This site on the Imm33 domain-containing protein from Chitinimonas sp. BJB300 mixes aromatic side chains with many carboxylates. A binder has to cover the rings without stranding the nearby charges away from water or a partner. The binder here is a nanobody, and every structure and binding effect described is computed, not measured.

Target: MKHYRLEKNHIRPLAEGHGLAMVSDMVTVEGYTVAYMYRDEPEDADDSGWRFFAGNESDAYIDNAKNFSLLDVNVIANYDETIIPLLDSPVGSAFDKGEEGETFYDVSE

Starting nanobody: QVQLVESGGGLVQPGRSLRLSCAASGYIFKYNRRAWYRQAPGKQRELVASIISPSFINYADSVKGRFTISRDNGKNTVYLQMNSLKPEDTAVYYCNVAAPPYWGQGTQVTVSS

In silico complex, binder last:
């Protein structure tokens, strides 16, 4: 069972209405900020298409589905508010914070 | 600039196997979704298989149990193992990266007696 850093009753309404997203436990359990995010085709009506990563995940970490959660985008925004301005970006968008890790860059240039 | 190059296509008899490869050059975030699509003449391009990791794989219903997608991050390469090939699998197969979207030029697979 996962021990998320934020309790459900401490989640504020920062970015409601986007749907669910895949997020690395490096963000929600280990406490790293989101360093890479991309928007894929939604798999169903509940899926926002967003996938969020801390950027430090090893290949073995990524290959293990137990290291990921499907959570509401609003929950993920409570862990890292820097994602919020980007959430309306279209399918196919990808953003990376780089090594110093504070500002997202559009990967498509 | 990212470039994707497919290989491994060809002409085979029904029931045989082929293994497609998609080698990438340039930087792709290693956890970006990779996919194989196919397009038969006169038809729309359709998803065949996609992978983020071994636990996040999708297959088209028509290929489940026959095709296997895999990736080797060290070689920046994605594979499609195609077993029990049927004439309806005849198509140009394209590899794809989801975001930003990149596409290869395609490799022809023809399954015919």
């Amino acid at each position: 069972m996962k021990h998320y850093r934020l309790e459900k009753n401490h989640i504020r309404p920062l970015a409601e209405g986007h749907g669910l997203a895949m997020v690395s436990d490096m963000v929600t359990v280990e406490g790293y900020t989101v360093a890479y995010m991309y928007r894929d085709e939604p798999e169903d009506a509940d899926d926002s298409g967003w996938r969020f990563f801390a950027g430090n995940e090893s290949d073995a970490y990524i290959d293990n589905a137990k290291n990921f959660s499907l959570l509401d985008v609003n929950v993920i925004a409570n862990y890292d508010e820097t994602i919020i301005p980007l959430l309306d970006s279209p399918v196919g968008s990808a953003f990376d914070k780089g090594e110093e890790g504070e500002t997202f860059y559009d990967v498509s240039e | 600039q990212v470039q994707l190059v497919e290989s491994g296509g060809g002409l085979v008899q029904p029931g045989r196997s082929l293994r497609l490869s998609c080698a990438a050059s340039g930087y792709i975030f290693k956890y970006n979704r990779r996919a194989w699509y196919r397009q038969a003449p006169g038809k729309q391009r359709e998803l065949v298989a996609s992978i983020i990791s071994p636990s996040f794989i999708n297959y088209a219903d028509s290929v489940k149990g026959r095709f296997t997608i895999s990736r080797d991050n060290g070689k920046n390469t994605v594979y499609l193992q195609m077993n029990s090939l049927k004439p309806e699998d005849t198509a140009v197969y394209y590899c794809n990266v989801a975001a930003p979207p990149y596409w290869g030029q395609g490799t022809q697979v023809t399954v015919s007696s």

Numbering runs sequentially along each chain, without an antibody scheme. The starting nanobody is the current lead until a variant improves on it.

Round 1 makes the replacements K30->Y, F56->L and P100->T, and predicted binding is far worse. In the lead, K30 forms a salt bridge with target D59, F56 lies against target M22, A65 and F68, and P100 rests on target V107 and S108. The variant cannot be placed reliably, so which loss matters is unclear.

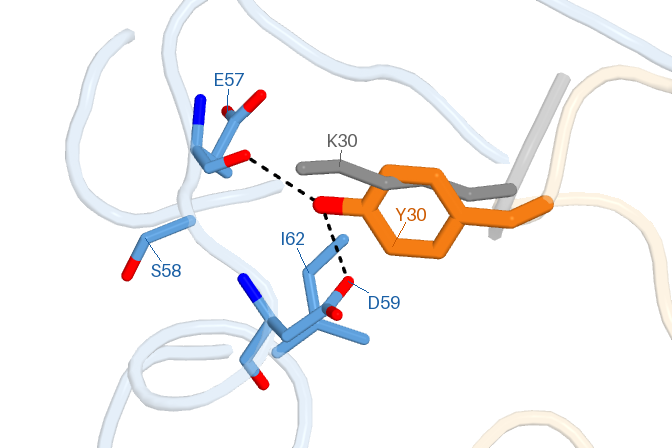
K30->Y near target E57, D59 and I62, with the old side chain gray, the new one orange and target residues blue. Throughout, dashed lines are the polar contacts of just the one model drawn; the text counts only contacts that most of the models share.

In round 2, the predicted effect of Y31->F, I52->T and F56->Q is much weaker binding. Binder Y31 sits against target F53 and I62 and hydrogen-bonds to the backbone of target E57, a bond that may need the hydroxyl phenylalanine lacks. The other replacements bring polar groups beside target M22. No dependable pose emerges.

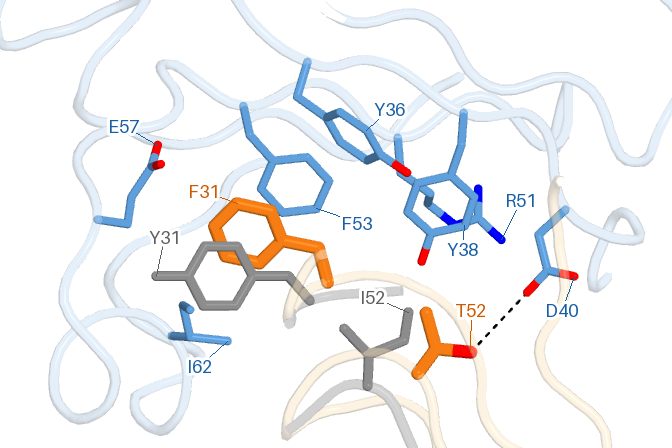
Y31->F and I52->T, with target Y36, Y38, F53, E57 and I62.

For round 3, with K30->A, Y31->S and R33->H, the prediction is that binding deteriorates sharply. CDR1 gives up its tyrosine ring and the charged groups that pair with target D59 and D40, plausibly leaving too little to position it.

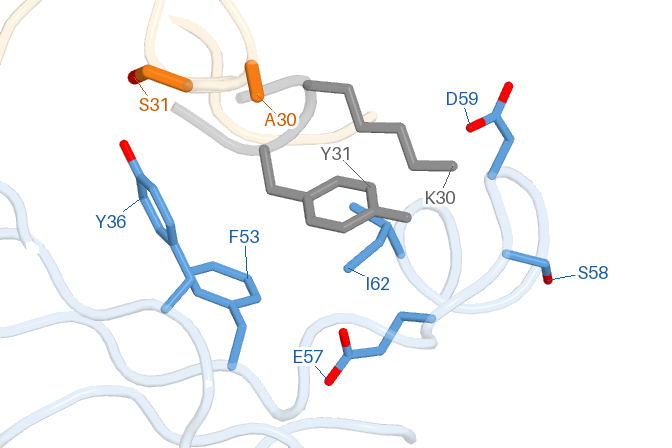
Y31->S and K30->A overlaid on the lead's pose, near target F53, E57, D59 and I62.

Introducing P54->A and N58->D in round 4 raises predicted affinity, and this variant becomes the current lead. Binder A54 keeps proline's contact with target D63 and adds a backbone hydrogen bond to it, probably because alanine has the amide hydrogen that proline lacks. That may outweigh placing binder D58 near the like-charged target E43 and losing the bond from binder K30 to target E57.

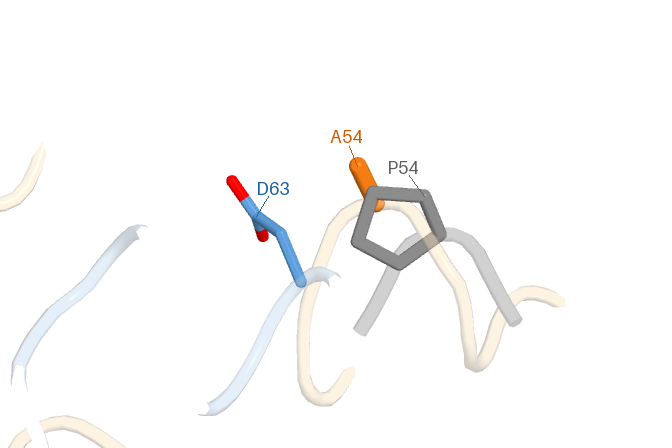
P54->A beside target D63.

Round 5 combines I57->T, D58->N and P100->V, and is modelled as far worse than the lead. Binder N58 hydrogen-bonds to target E43, while position 57 stays out of steady contact. V100, however, only grazes target E109, where proline covered V107 and S108. The nanobody shifts, pulling its F29 off target F53 and its S53 and A54 off target D63, which may cost more than the new bond returns.

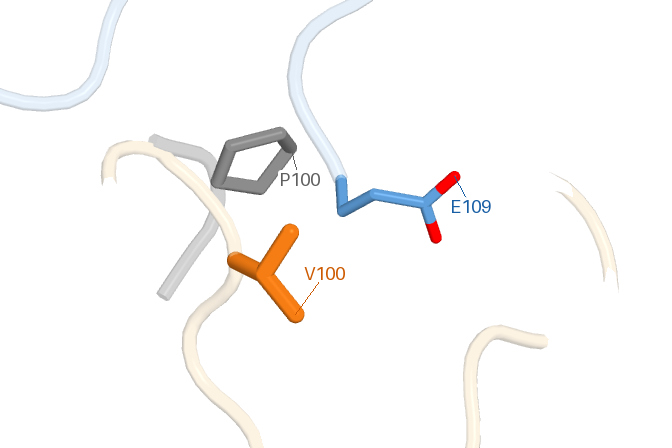
P100->V near target E109, with the old binder overlaid on the new pose.

With Y27->F and S53->R in round 6, binding is expected to weaken greatly. Binder Y27 loses the hydroxyl that bonds to target D96. Binder S53 nestles against target I62 and D63, bonding to the I62 backbone, and arginine may be too long for that space despite its suitable charge. The pose becomes uncertain.

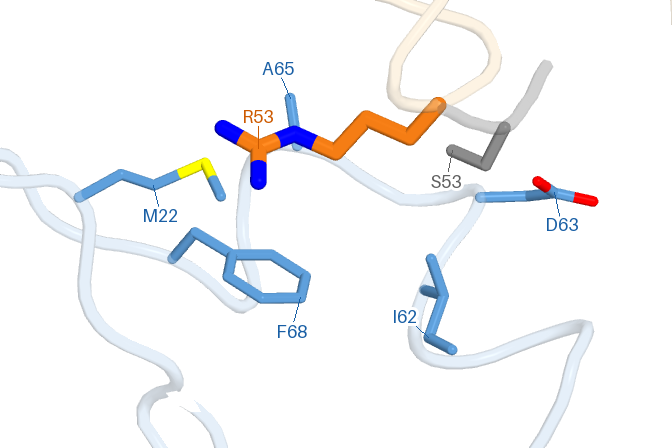
S53->R among target M22, I62, D63, A65 and F68.

Round 7 brings I52->E and A99->Q, and computed binding falls steeply, with no trustworthy pose. Binder I52 only brushes target Y38, so glutamate may hurt mainly by adding negative charge near an acidic surface. In CDR3, glutamine may crowd the spot where A99 meets target Y38 and G92.

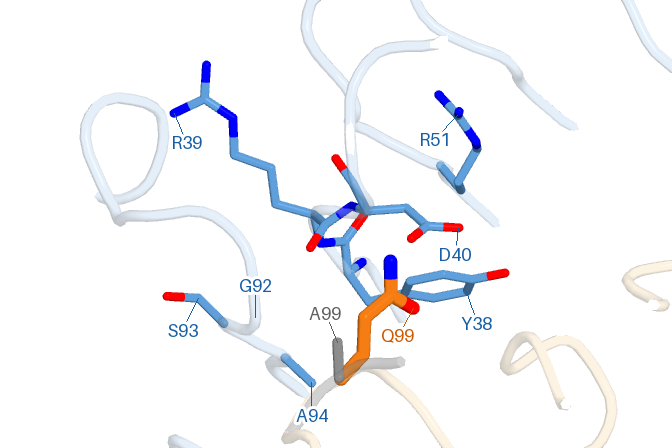
A99->Q overlaid on the lead's pose, near target Y38, D40, R51 and G92.

Introducing Y31->V, S53->D and A54->K in round 8 greatly lowers predicted affinity and leaves the pose unresolved. Valine can reproduce neither the tyrosine's reach across target F53 and I62 nor its side-chain hydrogen bonding. The new aspartate would sit by target D63, a likely repulsion, and the neighbouring lysine does not rescue the combination.

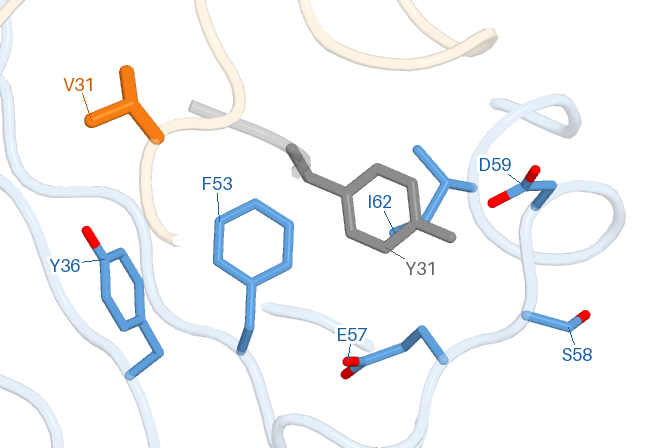
Y31->V overlaid on the lead's pose, near target F53, E57, D59 and I62.

Round 9 tests F29->N, F56->M and A98->R, and the result is predicted to bind better, becoming the current lead. Binder A98 hardly reached target D40, whereas arginine lies against it and forms a salt bridge. Binder K30 regains its bond to target E57, and Y31 now touches target Y36. These gains plausibly offset thinner contacts at binder N29, which keeps only target Y36, and M56, which keeps only target F68.

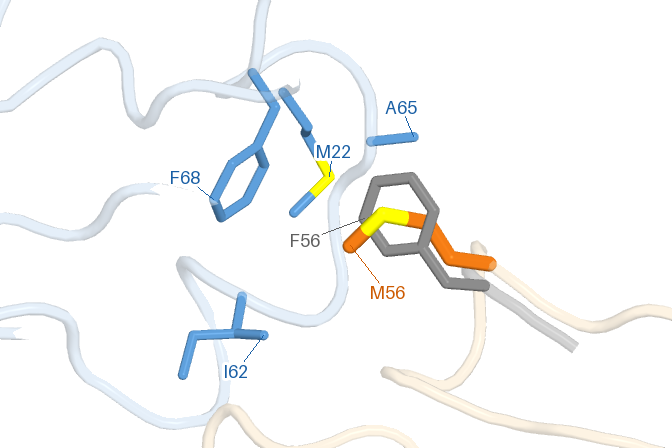
F56->M among target M22, I62, A65 and F68.

The expected effect of round 10's N32->D, I52->V and S53->P is much weaker binding. Binder positions 32 and 52 go from marginal contact to none that lasts. Proline touches target F53 and I62 but cannot donate serine's hydrogen bond. The pose moves, and although binder R71 finds target D63, CDR1 loses its salt bridge to target D59 and its backbone bonds to target Y38, apparently a poor trade.

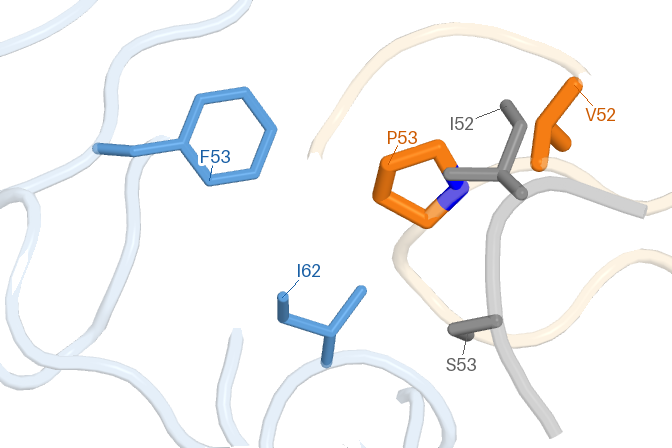
S53->P and I52->V near target F53 and I62, with the old binder overlaid on the new pose.

For Y31->S, R33->F and R98->N in round 11, the prediction is a large loss of binding. In the lead, R33 pairs with target D40 and E43, and R98 also pairs with D40. Neutral side chains cannot form those salt bridges, and with the tyrosine gone too, no convincing pose remains.

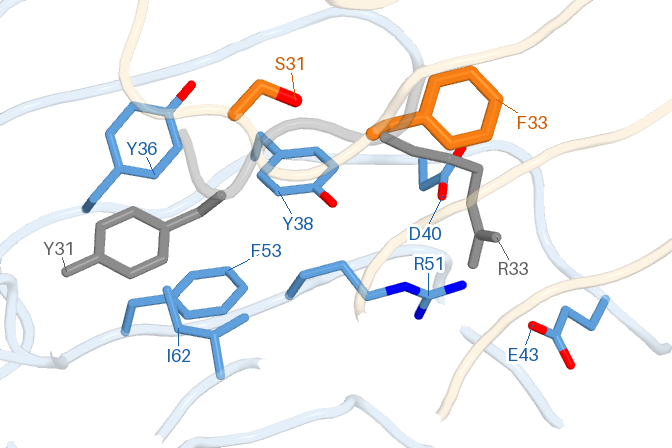
Y31->S and R33->F overlaid on the lead's pose, near target Y38, D40, E43 and F53.

Introducing N32->D, A99->S and P100->Y in round 12 keeps predicted affinity about the same, so the lead stands. Binder D32 now hydrogen-bonds to target Y36, and S99 swaps alanine's nonpolar contacts for hydrogen bonds to target D40 and the E41 backbone. Binder Y100 merely skims target S108 and E109, and R33 loses its bridge to target E43. Gains and losses seem to cancel, and N32->D alone is unlikely to explain round 10.

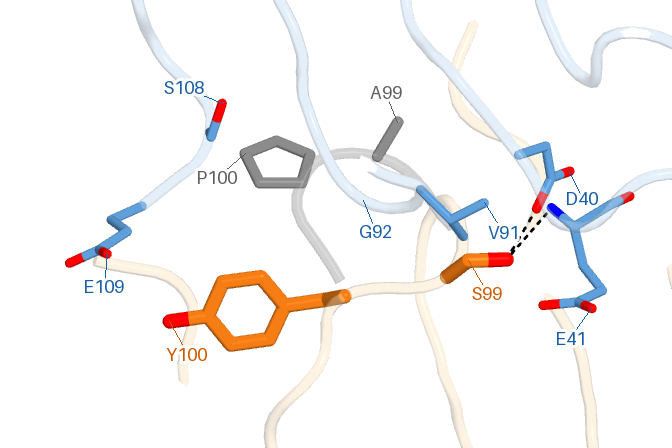
A99->S and P100->Y near target D40, E41, G92, S108 and E109, with the old binder overlaid on the new pose.

Round 13 applies N29->G, K30->G and N32->H, and predicted binding is far worse, with no settled pose. Binder N32 makes little contact to lose, but the glycines strip away the side chains that meet target Y36, D59 and I62. They may also loosen the loop that presents binder Y31.

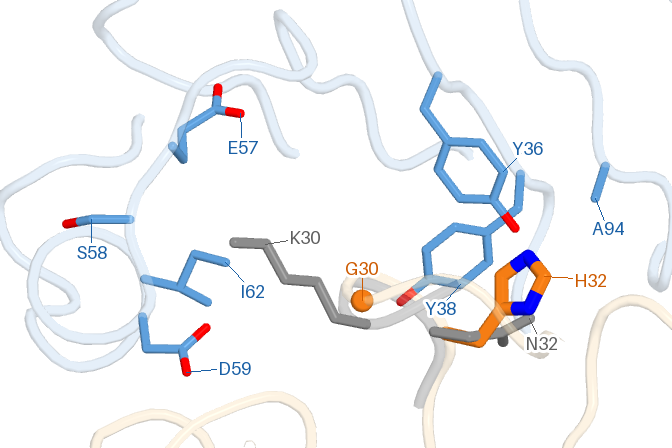
K30->G and N32->H overlaid on the lead's pose, near target Y36, Y38, D59 and I62.

In round 14, N29->Y, R33->L and R98->L are expected to weaken binding severely. Binder Y31 is retained, yet the pose is still indeterminate. Position 29 has already accommodated an aromatic ring, so suspicion falls on the leucines, which offer no counter-charge to target D40 and E43.

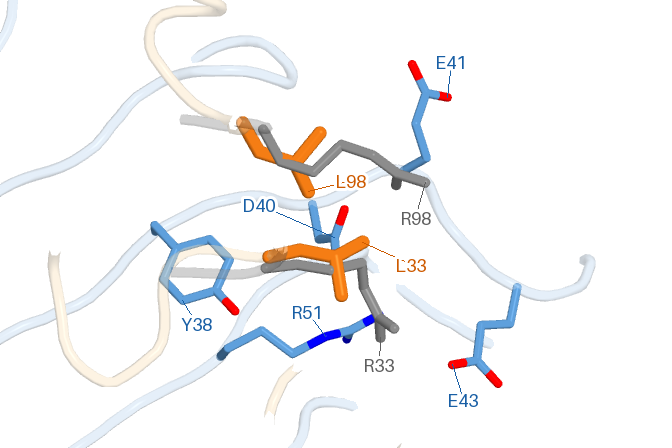
R33->L and R98->L overlaid on the lead's pose, near target D40, E41, E43 and R51.

With Y31->W and R33->W in round 15, modelled binding deteriorates heavily and the placement is unreliable. Tryptophan is bulkier than tyrosine and lacks its hydroxyl, so it may not fit a site lined by target Y36, F53, G55, E57 and I62. At binder position 33 it forfeits the salt bridges.

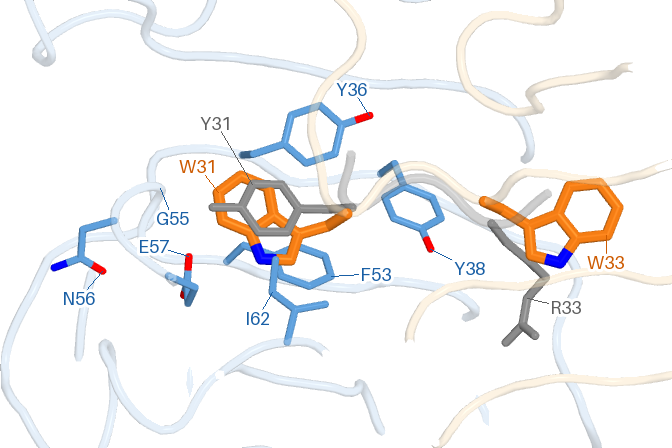
Y31->W and R33->W, with target Y36, Y38, F53, E57 and I62.

Introducing A54->V, S55->A and M56->F in round 16 raises predicted affinity, and all are kept. Binder F56 recovers target M22 and A65 alongside F68. Binder V54 and A55 give up hydrogen bonds to target D63 and A65, but V54 stays against D63 and A55 fits along D63, N64 and A65. Better nonpolar coverage is a plausible reason, though no replacement is isolated.

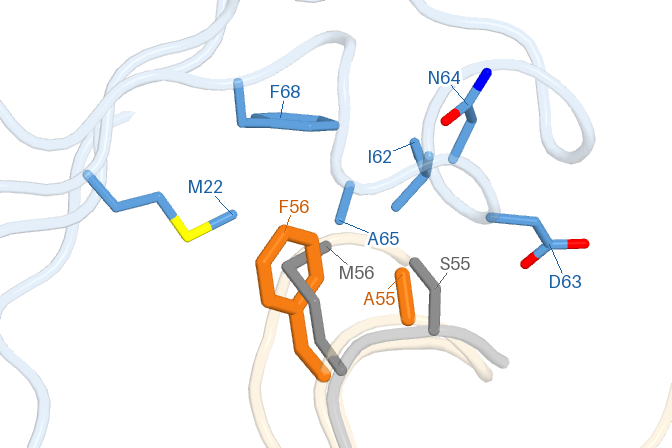
S55->A and M56->F, with target M22, D63, N64, A65 and F68.

The round 16 design is the best overall, with a confidently modelled interface and predicted binding far better than the start. It carries F29->N, P54->V, S55->A, N58->D and A98->R.

Final nanobody: QVQLVESGGGLVQPGRSLRLSCAASGYINKYNRRAWYRQAPGKQRELVASIISVAFIDYADSVKGRFTISRDNGKNTVYLQMNSLKPEDTAVYYCNVRAPPYWGQGTQVTVSS

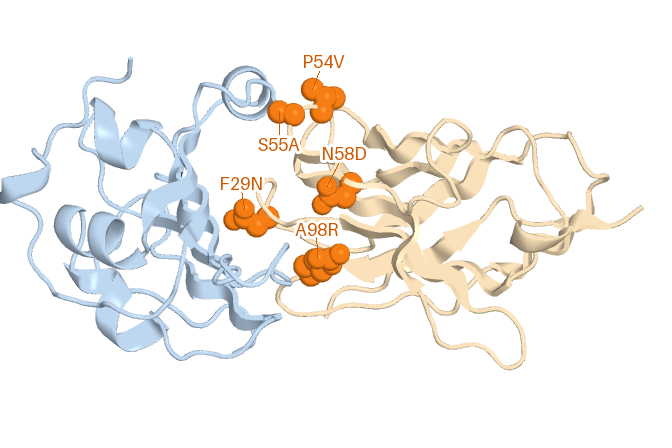
The final complex, with the target pale blue, the binder pale orange and side chains that differ from the start as orange spheres.

The predictions favor a binder that combines an aromatic anchor with well-placed positive charges. Binder Y31 covers target Y36, F53 and I62 while hydrogen-bonding around G55 and E57, and the backbones of binder Y31 and R33 bond to target Y38. Binder K30 answers target D59, R33 answers D40 and E43, and R98 reinforces the pairing with D40.

In CDR2, they favor serine at 53 for the backbone of target I62, compact nonpolar residues at 54 and 55 along target D63 to A65, and phenylalanine at 56 over target M22 and F68, where methionine is also tolerated. In CDR3, position 99 suits a small residue, and P100 is a reasonable default against target V107 and S108.

Every variant that replaces binder K30, Y31, R33, I52 or S53 is predicted to bind far worse. Each carries other replacements too, so individual blame is an inference, particularly for the lightly engaged I52. The cautious course is to keep these residues and avoid neutralizing the CDR1 charges, resizing the tyrosine or crowding position 53.